How does a small protein grip a row of beta strands that carries both greasy and charged side chains? Our site, on the ATP synthase epsilon chain from Proteiniclasticum sp. QWL-01, offers isoleucines, valine and methionine alongside aspartates and an arginine. A binder must cover the hydrocarbon without stranding the charges.

Here is the target: MHLKIVTMEQTLWDEEILSIQAESPTGQFVILSHHAPLIAMTIPSPTVLTLADRQKKILYTGDGILRVLNNEVIFITDQAEWKEALDATGIRAQLATVERELTSPGAPTHLKEEKIRLTAQLKTALLPE

And here is our starting minibinder, 68 residues long: NKIEKYKVLVYMVQSEDPDKVKEIIIFIKLENGKRHAFIINAEDASIEEARKKVKEIVEEFIKKEEKQ

In silico complex, binder last:
Amino acid sequence: MHLKIVTMEQTLWDEEILSIQAESPTGQFVILSHHAPLIAMTIPSPTVLTLADRQKKILYTGDGILRVLNNEVIFITDQAEWKEALDATGIRAQLATVERELTSPGAPTHLKEEKIRLTAQLKTALLPE
Amino acid sequence: NKIEKYKVLVYMVQSEDPDKVKEIIIFIKLENGKRHAFIINAEDASIEEARKKVKEIVEEFIKKEEKQ
């Protein structure tokens, strides 16, 4: 199954895979070869690729859309980052700050979105291989 | 009812001719968390024509949301 993962800035992946696990607003899902046509919206979450050699590659992906058609997957997302590039210590510190600021009444909407992103990035950084 | 913040992601699937667009994929997320997508047959439009179509679709969608 061919997978392309793209952001507005770059292509992060453009190779064959065995499977992709991603997350929609309604839950996690897995795409295997010869999957029926699908359009799925994605939320900030870990994404897991399984390669032909059974190695896994783990990345953070943000909001986006995943389209499956004719054994091809195109995953368009606003942000993507490999697990190895995520700084868990820095993310924990940022998350603590955002959570503290959110205890104030009338916290700006962007802080809620930042908490969602940082939570998903931290989860991605801490996932075992 | 004015919508000032929203996120748009656009991807253009090329035809066999790399200067032409077969399909346009549009993702929109509103500040209230509502998500919407458009998958458009671009009928081998030029990249410039495809960009104009994206702008029209997004603007019309936002105007509809502002009326609700």

All the structures and effects we discuss are computed, with each model judged at its interface, and none is measured.

The binder presents three strands. On the first, Leu9 lies against the target's Met8, Ile76, Thr77 and Asp78, while Tyr11 covers Val6, Ile74 and Ile76. On the second, Ile25 meets Ile65 and Ile76, and Phe27 spans Met41, Asp63, Gly64 and Ile65. The binder's Lys7, Lys29 and Arg35 all form salt bridges with the target's Asp63. This design is our first baseline, the best so far, from which each variant is built and against which it is compared.

We begin with M12F+Q14K+I62V, and predicted binding is essentially unchanged. These binder positions, two on the first strand and one in the helix, make no lasting contact with the target before or after. We keep the baseline.

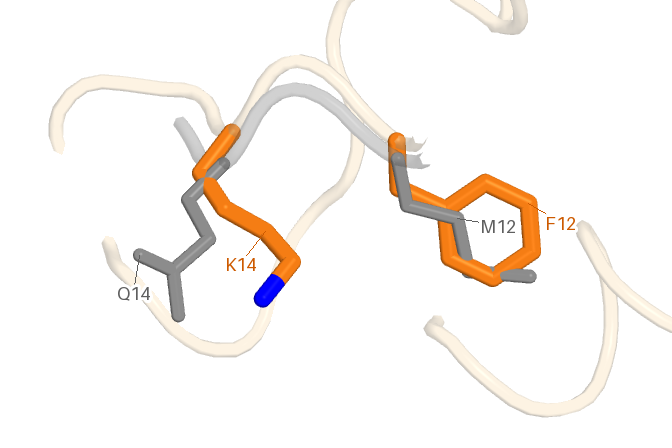
M12F and Q14K, with old side chains gray and new ones orange; target residues, blue in these close-ups, are too distant to appear here. Throughout, dashed lines are the polar contacts of just the one model drawn; the discussion ignores those that don't recur across predictions.

L9H+F27V is predicted to impair binding severely. No reliable bound arrangement emerges, so we have no new contacts to read. Plausibly, polar histidine suits the surface around the target's Ile76 poorly, and valine cannot reach from Met41 to Ile65, but we cannot separate the two mutations.

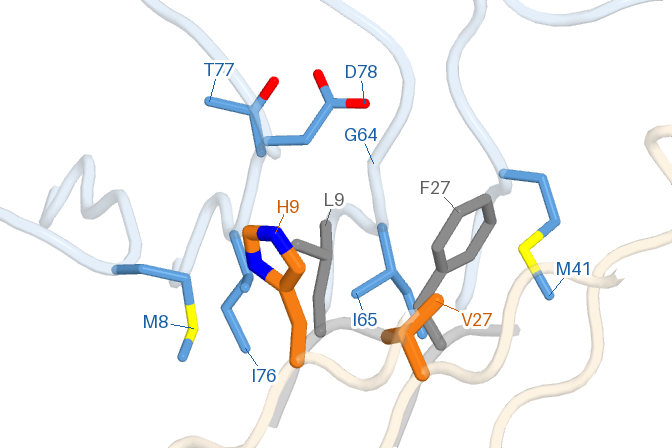
L9H and F27V, with target Met8, Met41, Ile65 and Ile76.

With E31H+H36E+I39V, predicted binding stays about level, and the baseline stands. The binder's loop residue 31 lets go of the target's Thr109, suggesting that this contact matters little. Position 36 still only grazes Met41, and the smaller Val39 keeps its contact with the target's own Ile39.

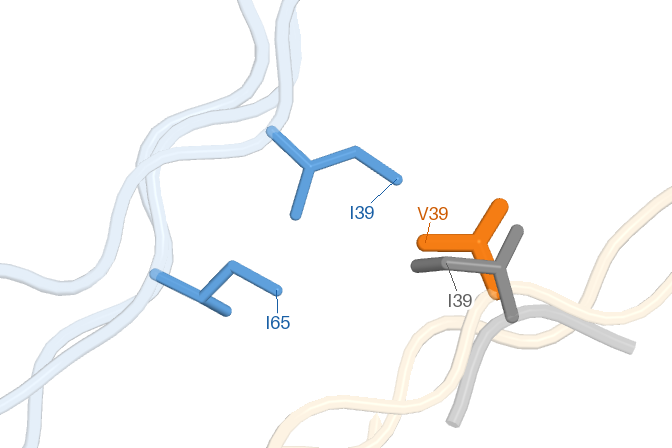
I39V beside target Ile39 and Ile65.

For F27L+R35N+H36L, the predicted effect is strongly negative. Of the patch that the binder's phenylalanine covered, Leu27 retains only Gly64. Asn35 offers the target's Asp63 a hydrogen bond in place of a salt bridge and leaves Met41, while Leu36 makes no lasting contact. The binder's Lys7 also loses its salt bridges, and new contacts elsewhere apparently cannot compensate.

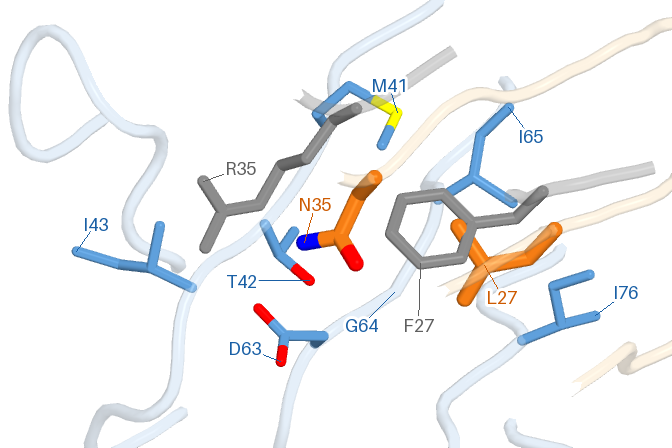
F27L and R35N, with target Met41, Asp63, Gly64 and Ile65.

K7Y+L9H is predicted to bind much more weakly. Tyr7 rests against the target's Met8 and Asp78, but a neutral ring cannot replace lysine's salt bridges to Asp63 and Asp78. His9 keeps Met8 and Ile76 while shifting from Thr77 and Asp78 toward Val6 and Thr7. Both lost charge and altered packing may contribute.

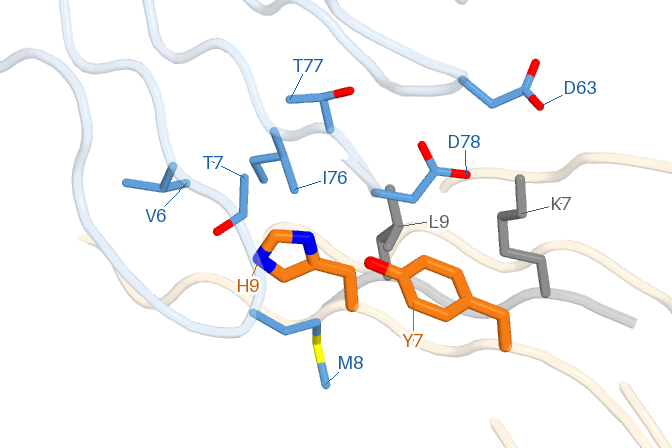
K7Y and L9H, with target Val6, Met8, Asp63, Ile76 and Asp78.

I25L+I39N+I47K is predicted to improve binding. Leucine branches farther from the backbone than isoleucine, and Leu25 trades the target's Ile65 for Arg67 and Ile74 while keeping Ile76. The binder's Ala37 now settles against Met41 and Ile65. Asn39 still touches the target's Ile39, and Lys47, in the helix, stays off the interface. Better packing is a reasonable inference, though no mutation is tested alone. All three enter the new baseline.

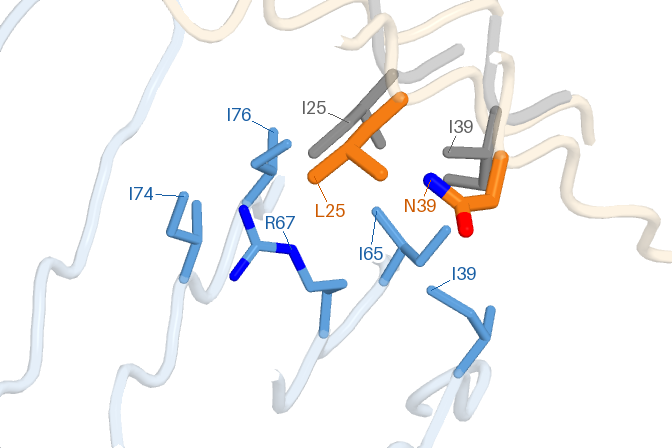
I25L and I39N, with target Ile39, Ile65, Arg67, Ile74 and Ile76.

Next comes Y11A+F27I+E31R, where predicted binding is sharply reduced. The model finds no convincing placement for the binder. Position 31 was hardly touching the target, so the likelier cause is removing both aromatic rings, one over the target's Val6, Ile74 and Ile76, the other over Met41 and Ile65.

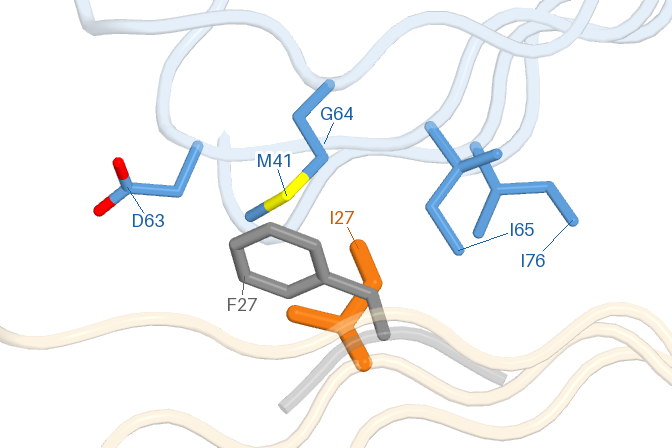
F27I, with target Met41, Asp63, Gly64 and Ile65.

The predicted effect of L9S+I26F+F38L is heavily negative. Small, polar Ser9 only brushes the target's Met8, giving up leucine's hold on Ile76, Thr77 and Asp78, and the binder's Lys7 separates from Asp63. Phe26 and Leu38 scarcely reach the target. The space vacated at position 9 is the most visible explanation.

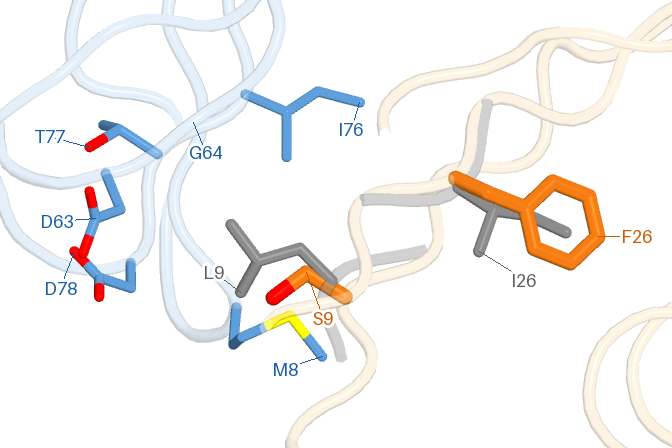
L9S and I26F, with target Met8, Ile76, Thr77 and Asp78.

Y11W+L25F+N39E is predicted to bind more weakly. The binder's Trp11 and Phe25 are larger than their predecessors, yet both lose the target's Ile74, although Phe25 picks up Ile65. The binder's Leu9 also slips off Thr77. Glu39 gains a salt bridge with the target's Arg67, which seemingly does not make up for the disturbed fit.

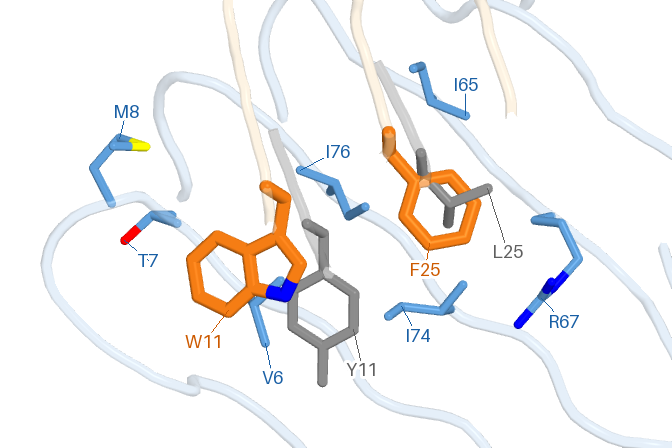
Y11W and L25F, with target Val6, Ile65, Arg67, Ile74 and Ile76.

Y11M+F27M+A37G brings a large reduction in predicted binding. Met11 loses the target's Val6, Met27 loses Gly64, and Gly37, lacking alanine's methyl group, only skims Met41 and Ile65. Methionine is hydrophobic, but its flexible chain may be a poor substitute for a broad, rigid ring. Glycine could also loosen the strand.

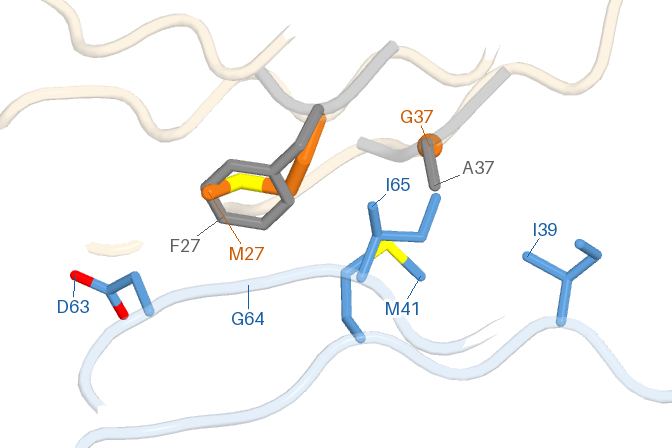
F27M and A37G, with target Met41, Gly64 and Ile65.

For L9F+K29P, predicted binding is greatly reduced. Phe9 touches the target's Met8 and Asp78 but misses Ile76 and Thr77. Pro29 gives up salt bridges to Asp63 and Glu113, and removes a backbone hydrogen-bond donor from a strand. The binder's Lys7 loses its salt bridges too, so both packing and charge pairing suffer.

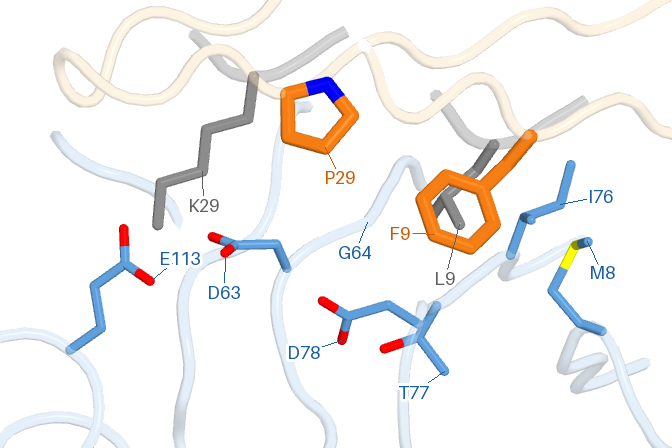
L9F and K29P, with target Met8, Asp63, Ile76, Asp78 and Glu113.

L9K+Y11T+R35A is predicted to impair binding markedly. Lys9 keeps much of leucine's footprint but forms no salt bridge with the target's Asp78. Short Thr11 reaches only Ile76. Ala35 surrenders arginine's pairing with Asp63 and most of its packing against Met41 and Ile43, and the binder's Lys7 again comes unpaired. We cannot apportion so many losses.

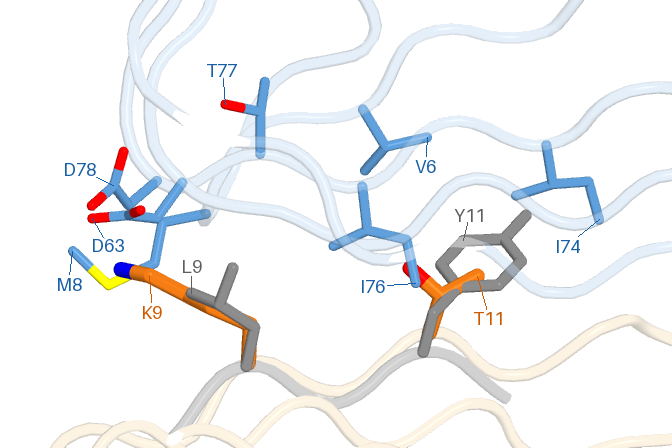
L9K and Y11T, with target Val6, Ile74, Ile76 and Asp78.

With L9E+Y11F+L25F, the predicted effect is strongly negative. There is no trustworthy complex to inspect. Glutamate would put a negative charge where leucine met the target's Ile76 and acidic Asp78, a plausible conflict. We therefore learn little about removing the hydroxyl at binder position 11 or enlarging position 25.

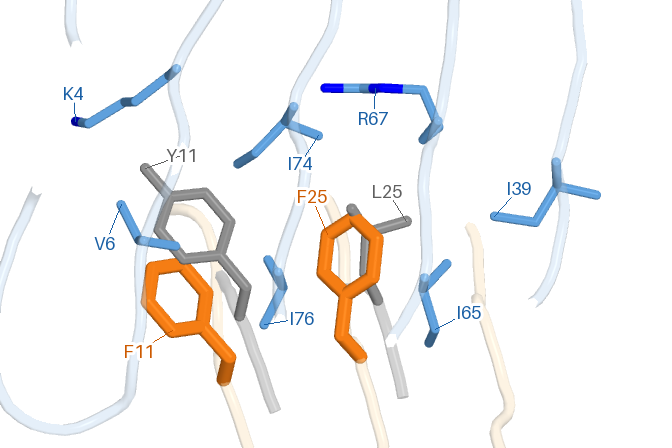
Y11F and L25F, with target Lys4, Val6, Arg67, Ile74 and Ile76.

Q14K+E43G+K55R leaves predicted binding much as it is. These mutations fall in a strand, a loop and the helix of the binder, and neither old nor new side chains engage the target. We do not carry them forward.

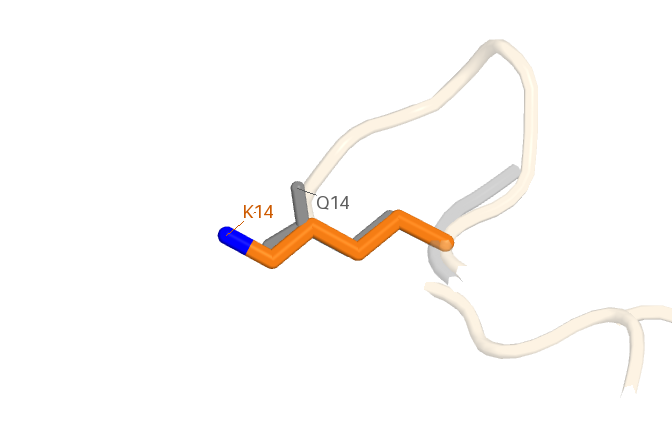
Q14K, with no target residue near enough to draw.

F38V+I57T is predicted to bind more tightly. Val38, on the binder's third strand, just brushes the target's Ile39 and Ile65, where phenylalanine had no lasting contact. Thr57, in the helix, remains away from the target. Such faint contacts hardly explain the gain, though valine's preference for strands might help. Both mutations join the baseline.

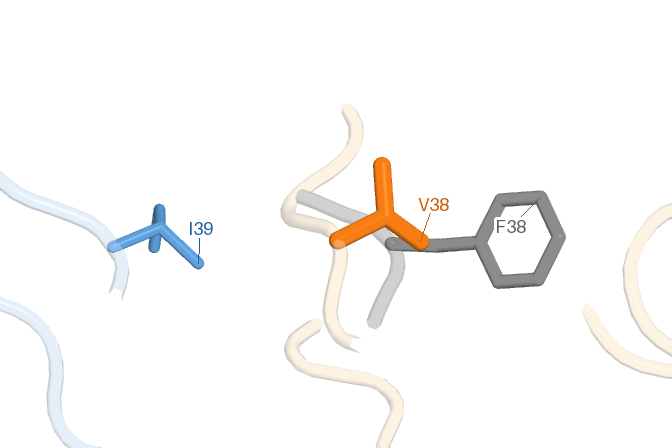
F38V beside target Ile39.

For E4D+N39L+K53L, predicted binding is substantially reduced. Binder positions 4 and 53 stay out of contact, and Leu39 meets the target's Ile39 just as asparagine did. The contacts leave this unexplained. Nor can we simply blame a hydrophobic residue at position 39, since isoleucine and valine were both accommodated earlier.

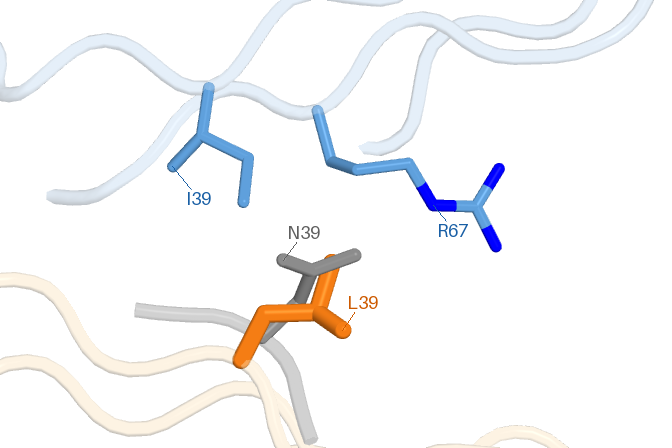
N39L, with target Ile39 and Arg67.

Our best design thus carries I25L+F38V+I39N+I47K+I57T. It is predicted to bind much more tightly than the start, and its interface is modelled with confidence.

Its sequence is: NKIEKYKVLVYMVQSEDPDKVKEILIFIKLENGKRHAVNINAEDASKEEARKKVKETVEEFIKKEEKQ

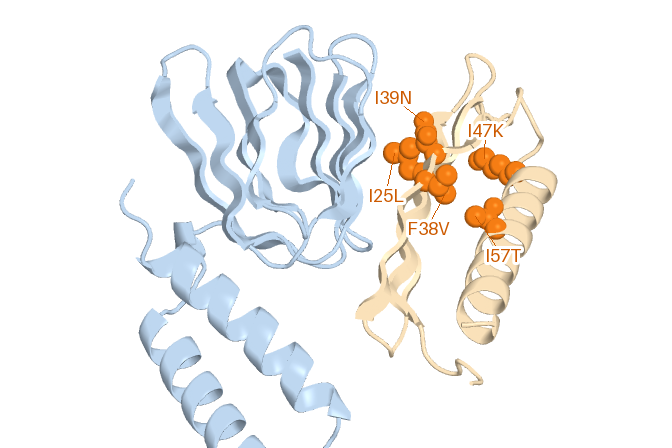
The final complex, target pale blue and binder pale orange, with side chains that differ from the start as orange spheres.

So what does this target want? Remembering that mutations always came in groups, the predictions favor a closely fitted hydrophobic center: the binder's Leu9 against the target's Ile76, Thr77 and Asp78, Tyr11 over Val6, Ile74 and Ile76, and the Phe27 ring between Met41 and Ile65. Every variant replacing one of these fares worse. Leu25 beside Arg67 and Ile74, and the small Ala37 against Met41 and Ile65, complete the packing.

Around it, the predictions favor positive charge, with the binder's Lys7, Lys29 and Arg35 converging on the target's Asp63, and the lysines also reaching Asp78 and Glu113, respectively. The binder's Glu23 pairs with Arg67 throughout the starting and final models, though its importance is untested. The best design has valine at 38 and asparagine at 39, for reasons the contacts leave open. What the predictions advise against is polar, charged or bulky residues at binder position 9, giving up the rings at 11 and 27, enlarging 11 and 25 together, and stripping away the positive charges that face the target's aspartates.